# Substitutions in a minibinder against inorganic diphosphatase

Target, inorganic diphosphatase: MSGFSTEERAAPFSLEYRVFLKNEKGQYISPFHDIPIYADKDVFHMVVEVPRWSNAKMEIATKDPLNPIKQDVKKGKLRYVANLFPYKGYIWNYGAIPQTWEDPGHNDKHTGCCGDNDPIDVCEIGSKVCARGEIIGVKVLGILAMIDEGETDWKVIAINVDDPDAANYNVCNSVVIL

Starting binder, 69 residues: DDDDYEVRIIIIIDDDDDDPVRANFRVDKDERDNFFRILILILKYAFKNGEYPELDDFLERLDDDFRRR

A model of the two together, with the target as the first chain:
């Protein structure tokens, strides 16, 4: 659908593992500079970081050249999210909207708190098990704000436009995430 | 003292409305991931059926169940 592709380097579940993003011409791209926020009217692009049913905490590497996806490291160890019986890892495809940042210098009118300076997170609730680095089009269903230690962490709840049930969801057409 | 282990979850459904907040939870940090998973399952139902008033009732029952632990 998107014309984007990926290139994996090194072994999965290693410190060196990277998933690079590429455009239709096979050129390496950055999700922060080279993937537009919108795929179509009222359809956002989403870069999948952590596929449904997986627990390796993959993230866009914000400080690396070309911003590939790599596994997060905490206290020198590869990070995993908890499995929640009976499910493995996340029960949604998890990722980010390209070119977005939660502005720490702006207090949100709904929460009264500033942003946490990270890309806006998306929980995509359709049935497809997406791939790491896959770029999909999503429609927003709603927004969830988590406030932890005075910072707002937005979670966009969205549906893959290619999901067989997509037409049956009540989408939110007025969300401005920037 | 107990506020350090709690997070707040605010649900905003119907975006540009003057009344944008549908529910507001205080959840213990060690219950957060389980609460969030259950919340998303409930929200998936609500988004598909357009039953937002009943969503508030479900969220209240969910909140009560987690606080009894």
């Amino acid at each position: 659908m998107s014309g984007f592709s990926t290139e994996e380097r090194a072994a999965p579940f290693s410190l060196e593992y990277r998933v690079f993003l590429k455009n239709e011409k096979g050129q390496y791209i950055s999700p922060f500079h080279d993937i537009p926020i919108y795929a179509d009217k009222d359809v956002f692009h989403m870069v999948v970081e952590v596929p449904r049913w997986s627990n390796a905490k993959m993230e866009i590497a914000t400080k690396d050249p070309l911003n590939p996806i790599k596994q997060d490291v905490k206290k020198g160890k590869l990070r995993y999210v908890a499995n929640l019986f009976p499910y493995k890892g996340y029960i949604w495809n998890y990722g980010a909207i390209p070119q977005t940042w939660e502005d720490p210098g702006h207090n949100d009118k709904h929460t009264g708190c500033c942003g946490d300076n990270d890309p806006i997170d998306v929980c995509e609730i359709g049935s497809k098990v997406c791939a790491r680095g896959e770029i999909i089009g999503v429609k927003v269903l709603g927004i969830l704000a988590m406030i932890d230690e005075g910072e707002t962490d937005w979670k966009v709840i969205a549906i893959n436009v290619d999901d067989p049930d997509a037409a049956n969801y009540n989408v939110c057409n007025s969300v401005v995430i920037l | 003292d107990d506020d350090d282990y709690e997070v707040r979850i605010i649900i905003i459904i119907d975006d540009d409305d003057d009344d944008p907040v549908r529910a507001n939870f205080r959840v213990d940090k060690d219950e957060r991931d389980n609460f969030f998973r259950i919340l998303i399952l409930i929200l998936k139902y609500a988004f598909k059926n357009g039953e937002y008033p009943e969503l508030d009732d479900f969220l209240e029952r969910l909140d009560d169940d987690f606080r009894r632990r």

The binder's first strand initially paired with the target strand running from I143 to I147. Its first helix covered a largely hydrophobic surface, including target L84, I91, W92, L144 and I157, and ended near target D165 and Y169. All structures and binding outcomes here are computed predictions, and none comes from an assay.

## D14F, N34R, K48E

This variant gave a predicted gain and became the running best. Loop residue D14 had lacked a steady partner, whereas F14 lay against target V140, G142 and I143 and hydrogen-bonded to L141, backbone to backbone. Helix residue 34 still only grazed target L84. E48 gave up a salt bridge to target D165, placing like charges together, but made a backbone hydrogen bond to N168. The phenylalanine plausibly helped most, though the pose also shifted.

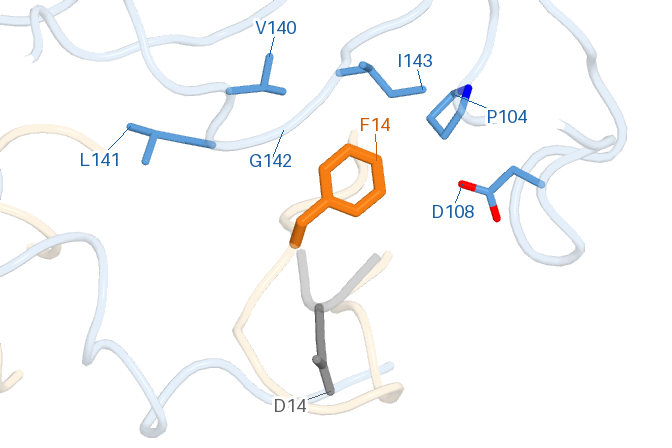
D14F near target V140, L141, G142 and I143, with the old side chain gray, the new one orange and target residues blue. Each close-up shows one of several predicted models, with close polar atoms joined by dashes; some don't hold up in repeat predictions, and the text doesn't count them.

## I10Y, R22I, E48N, L55I

Predicted binding was weaker. Strand residue Y10 kept the isoleucine's contacts with target A145 and I147, while positions 22 and 55 stayed off the interface. N48 removed the repulsion with target D165 but lost the bond to N168. Binder L55's replacement showed no direct effect, but I11 left target L144, possibly costing hydrophobic burial.

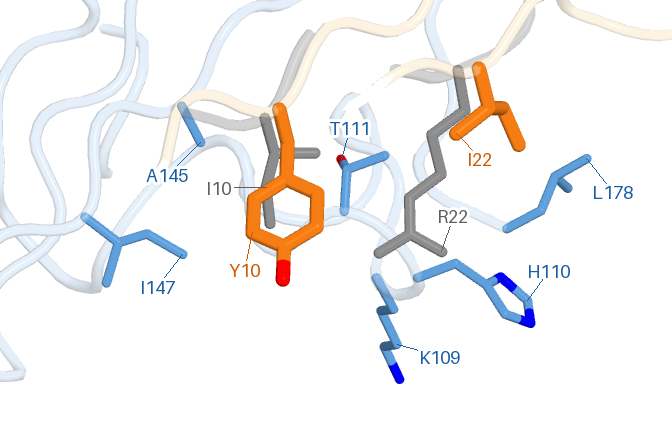
I10Y and R22I, with target H110, T111, A145 and I147.

## V7H, R34F, E48K

The predicted loss was large, and no reliable complex emerged. Strand residue V7 had rested against target D148, and R34 had been peripheral. K48 restored a residue that once paired with target D165, so the earlier contacts offer no clear explanation.

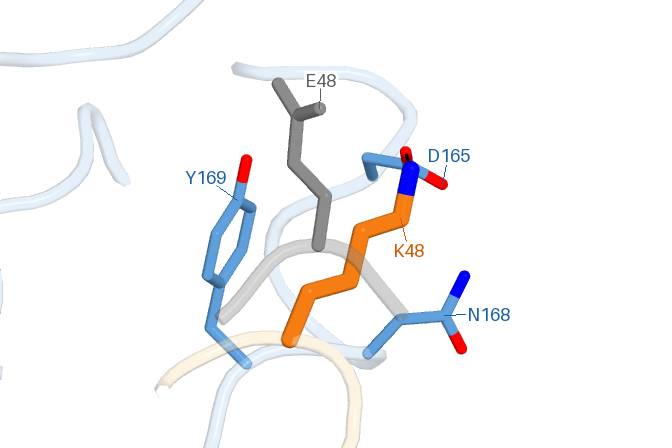
E48K beside target D165, N168 and Y169.

## F14M, V21W, K44T

These substitutions weakened predicted binding. M14 touched target C172 instead of the V140 to I143 stretch. In the helix, T44 contacted target I125 without the lysine's hydrogen bond to its backbone. Second-strand position 21 remained uninvolved, so the lost contacts at 14 and 44 are the likelier causes.

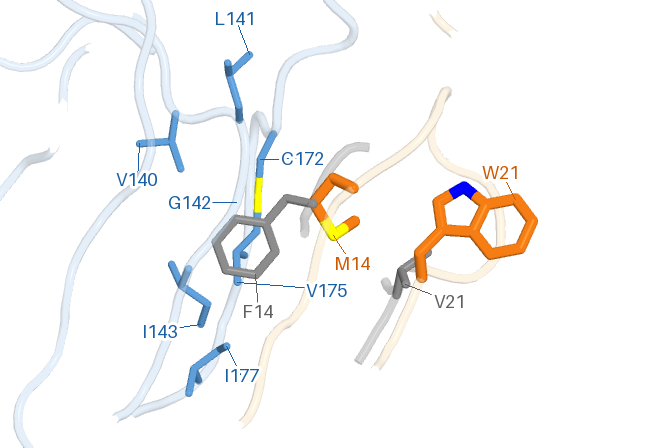
F14M and V21W, with target V140, G142, I143 and C172.

## D33R

Alone, this substitution caused a large predicted loss, leaving the binder's placement uncertain. Helix residue D33 had no steady target contact to lose. One turn away, binder R37 hydrogen-bonded to the backbone of target A82 and G89, and another arginine may have crowded or repelled it.

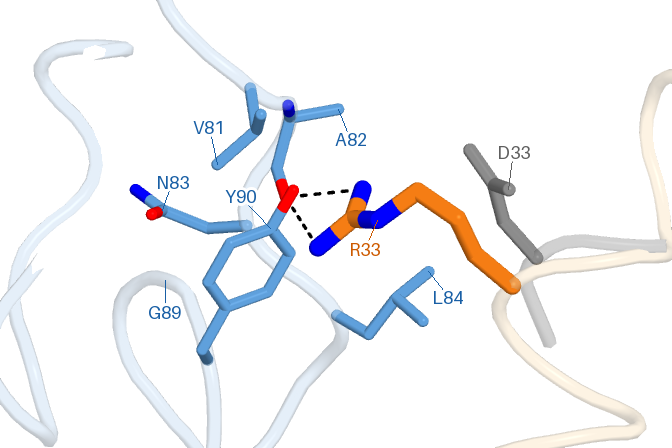
D33R near target A82, N83, L84 and G89.

## F14Y, K29H, R37F

Predicted binding was much weaker, and the pose moved. Y14 left the phenylalanine's site and only brushed the target, perhaps because its hydroxyl suited that hydrophobic patch poorly. H29, in the helix, lost the salt bridge to target D148. F37 exchanged hydrogen bonds for wider contact with target L84, Y87, I91 and W92, while the binder's strand lost contacts with I143 and L144.

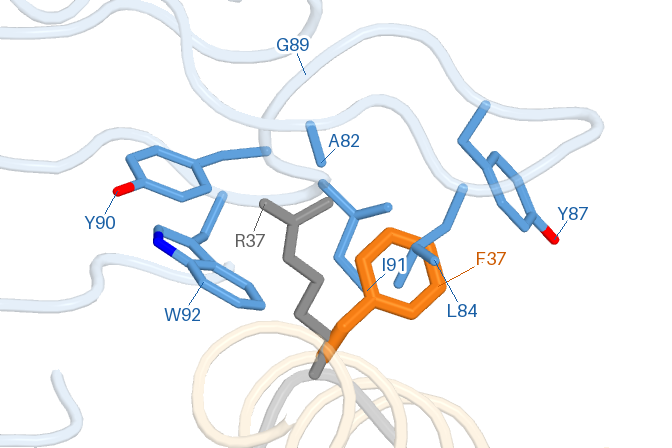
R37F among target L84, Y87, I91 and W92.

## R8W, F36I, R37K, Y52M

The result was a large predicted loss, with no dependable pose. R8 had paired with target I147, R37 had bonded to the target backbone, and second-helix Y52 had no steady contact. F36 had sat among target W92, C123, L144, M146 and K155, a space that a smaller, branched isoleucine might fill poorly.

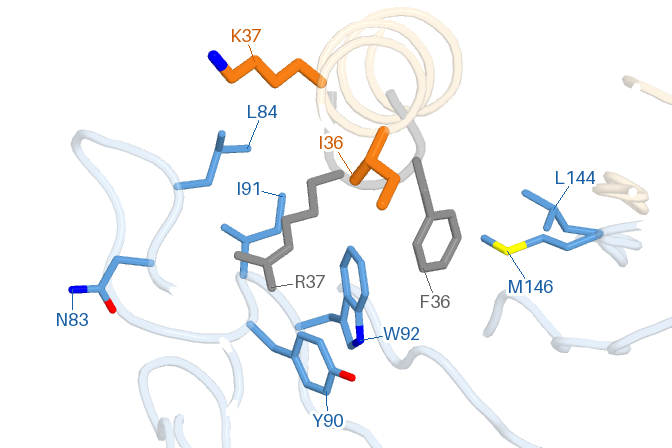
R37K and F36I laid onto the earlier design's pose, near target L84, W92, L144 and M146.

## I12T

A predicted gain followed, and threonine was carried forward. T12 kept the backbone hydrogen bond to target I143 but lost the isoleucine's side-chain contact. Threonine favors strands and is more comfortable in water, which may suit this position, but the contacts do not explain the gain.

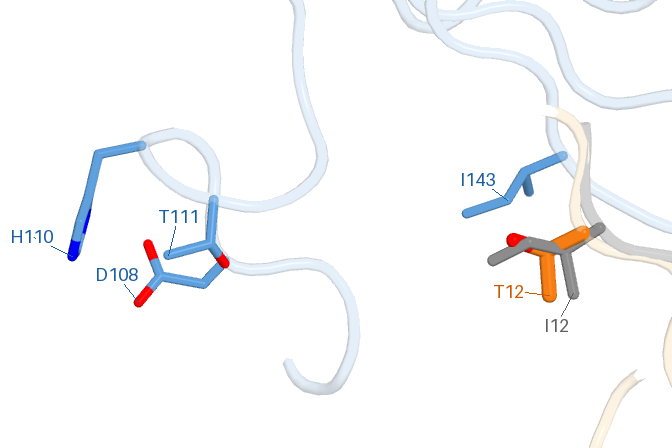
I12T beside target D108, H110, T111 and I143.

## D33R, F36M, I40L

This combination bound more weakly in the prediction. R33 merely skimmed target L84, as D33 now did. M36 retained target L144 and M146 but lost W92, C123 and K155, while L40, a turn along, added C123 to its W92 and I157 contacts. Losing the broad aromatic ring may have outweighed that addition.

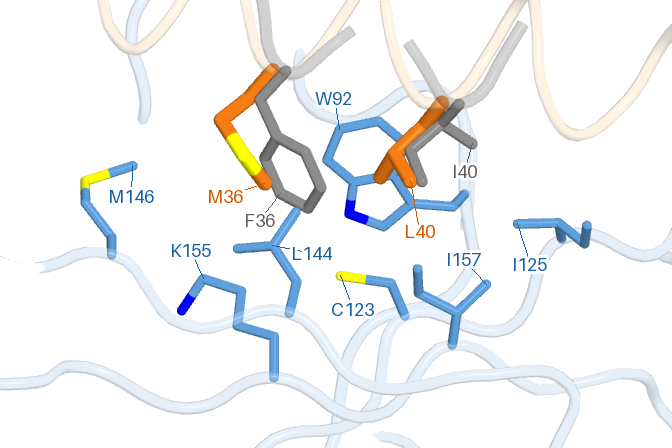
F36M and I40L among target W92, C123, L144, M146 and I157.

## D4E, F14Y, E48R, Y52K

Predicted binding fell sharply. Tyrosine at 14 again abandoned the phenylalanine's site, this time for target V176 and L178. K52 lost the contacts Y52 had by now formed with target C172 and V176. Near the binder's N-terminus, E4 avoided a repulsion with target E149, and R48 formed a salt bridge with D165, but these better charge pairings were evidently insufficient.

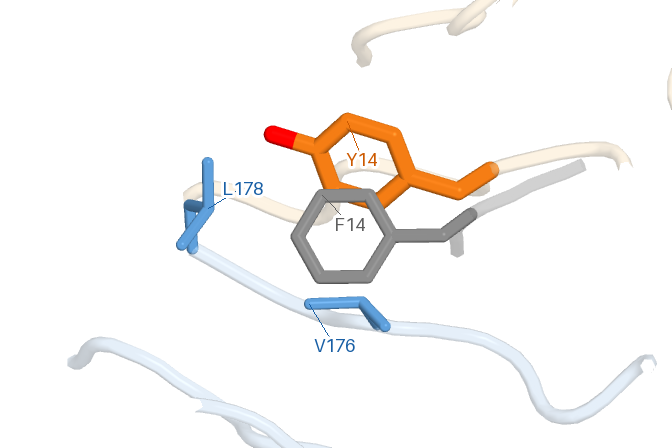
F14Y near target V176 and L178, with the old binder laid onto the new pose.

## I9F, I11L, D16A, R37I

Predicted binding was stronger, making this the running best. On the strand, F9 extended from target L144 to M146, and L11 kept L144. Loop residue A16 made no steady contact. R37 had by now touched only target L84, whereas I37 also reached Y87 and I91. Broader hydrophobic coverage probably helped, even though binder F14 lost several contacts, but no substitution was isolated.

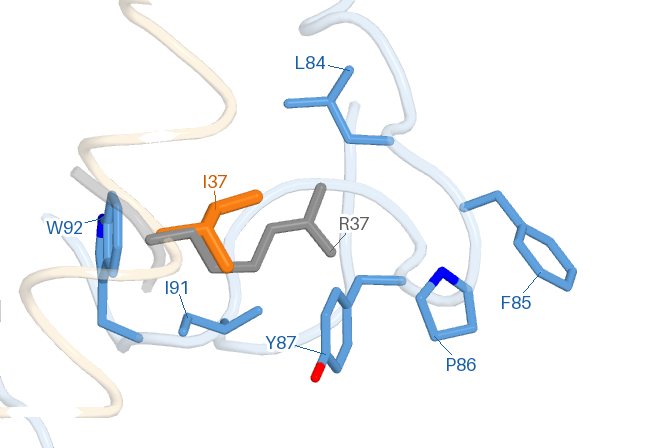
R37I beside target L84, Y87, I91 and W92.

## D3E, Y5N, D33R, G50Q

All four were kept after a predicted gain. E3 and N5 stayed clear of the target. R33 now hydrogen-bonded to the backbone of target A82 and leaned on L84, loop residue Q50 reached target N168, and binder F14 recovered its contacts. Both earlier D33R variants had retained R37, so its replacement may have made room for R33, although other residues differed too.

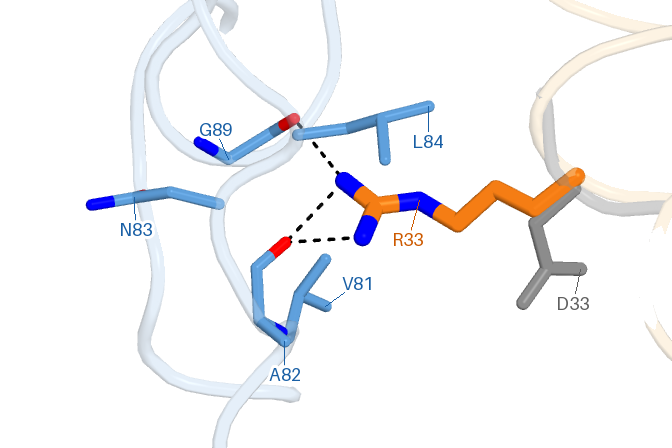
D33R near target A82, N83 and L84.

## F14W

The larger ring brought a predicted loss. W14 kept the backbone bond to target L141 and contacts with G142, I143 and V175, but exchanged V140 for C172. Since nothing else was substituted, this suggests that phenylalanine fitted the patch better.

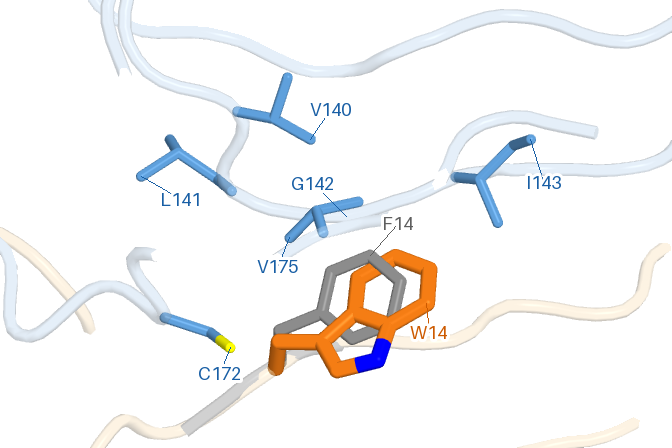
F14W among target V140, G142, I143, C172 and V175.

## F25V

Binding was predicted to weaken. Neither side chain at this second-strand position made steady target contact, but binder F47 lost target I125. The smaller valine may have supported the binder's own fold less well, an effect the interface contacts cannot establish.

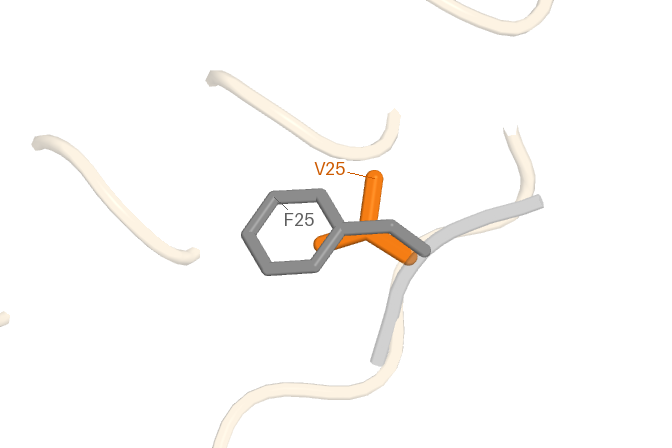
F25V, with no target residue close enough to be drawn.

## F9R, I10V, F14L, K44L

A large predicted loss left no trustworthy pose. R9 introduced charge where phenylalanine had covered target L144 and M146. V10 and L14 shrank side chains that had met target I147 and the V140 patch, respectively, and L44 could not supply the lysine's hydrogen bond to target I125. Any of these could have contributed.

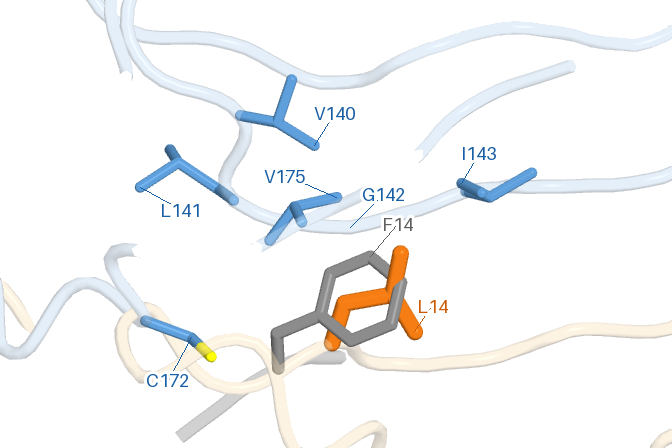
F14L laid onto the earlier design's pose, near target V140, G142, I143 and V175.

## F9A, I13L, Q50N, Y52F

This variant showed a predicted loss. A9 kept target M146 but lost L144, and strand position 13 remained marginal. The shorter N50 no longer reached target N168, and F52, lacking a hydroxyl, lost tyrosine's hydrogen bond to the backbone of target N170. Several modest losses may have added up.

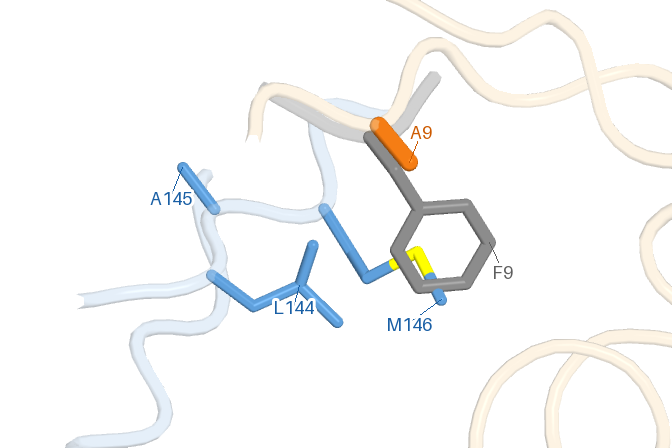
F9A beside target L144, A145 and M146.

## What the predictions favor

The best design was the variant that added D3E, Y5N, D33R and G50Q. Its predicted binding was far stronger than the start's, with a confidently modelled interface.

Final binder: DDEDNEVRFILTIFDADDDPVRANFRVDKDERRRFFIILILILKYAFENQEYPELDDFLERLDDDFRRR

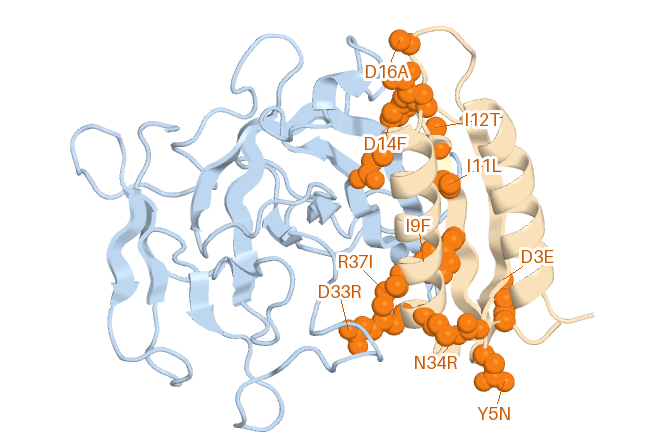
The final complex, with the target pale blue, the binder pale orange and side chains that differ from the start as orange spheres.

The predictions favor a binder strand paired with target I143 to I147 through positions 8, 10 and 12, with hydrophobic residues at 9 and 11 over target L144 and threonine preferred to isoleucine at 12. At binder position 14 they favor phenylalanine: tryptophan alone fared worse, as did combinations carrying methionine, tyrosine or leucine.

On the binder's helix, they favor F36, I37, I40, L41 and F47 across the hydrophobic surface around target Y87, I91, W92, I125 and L144. Polar contacts border it: binder K29 pairs with target D148 and E149, while R33, K44 and Y52 bond to the backbone of target A82, I125 and N170, respectively. Much of this support comes from combined substitutions.

The predictions argue against arginines at both 33 and 37, against shrinking F25 or probably F9 and F36, and against trusting charge pairing alone, since the best design kept E48 beside target D165.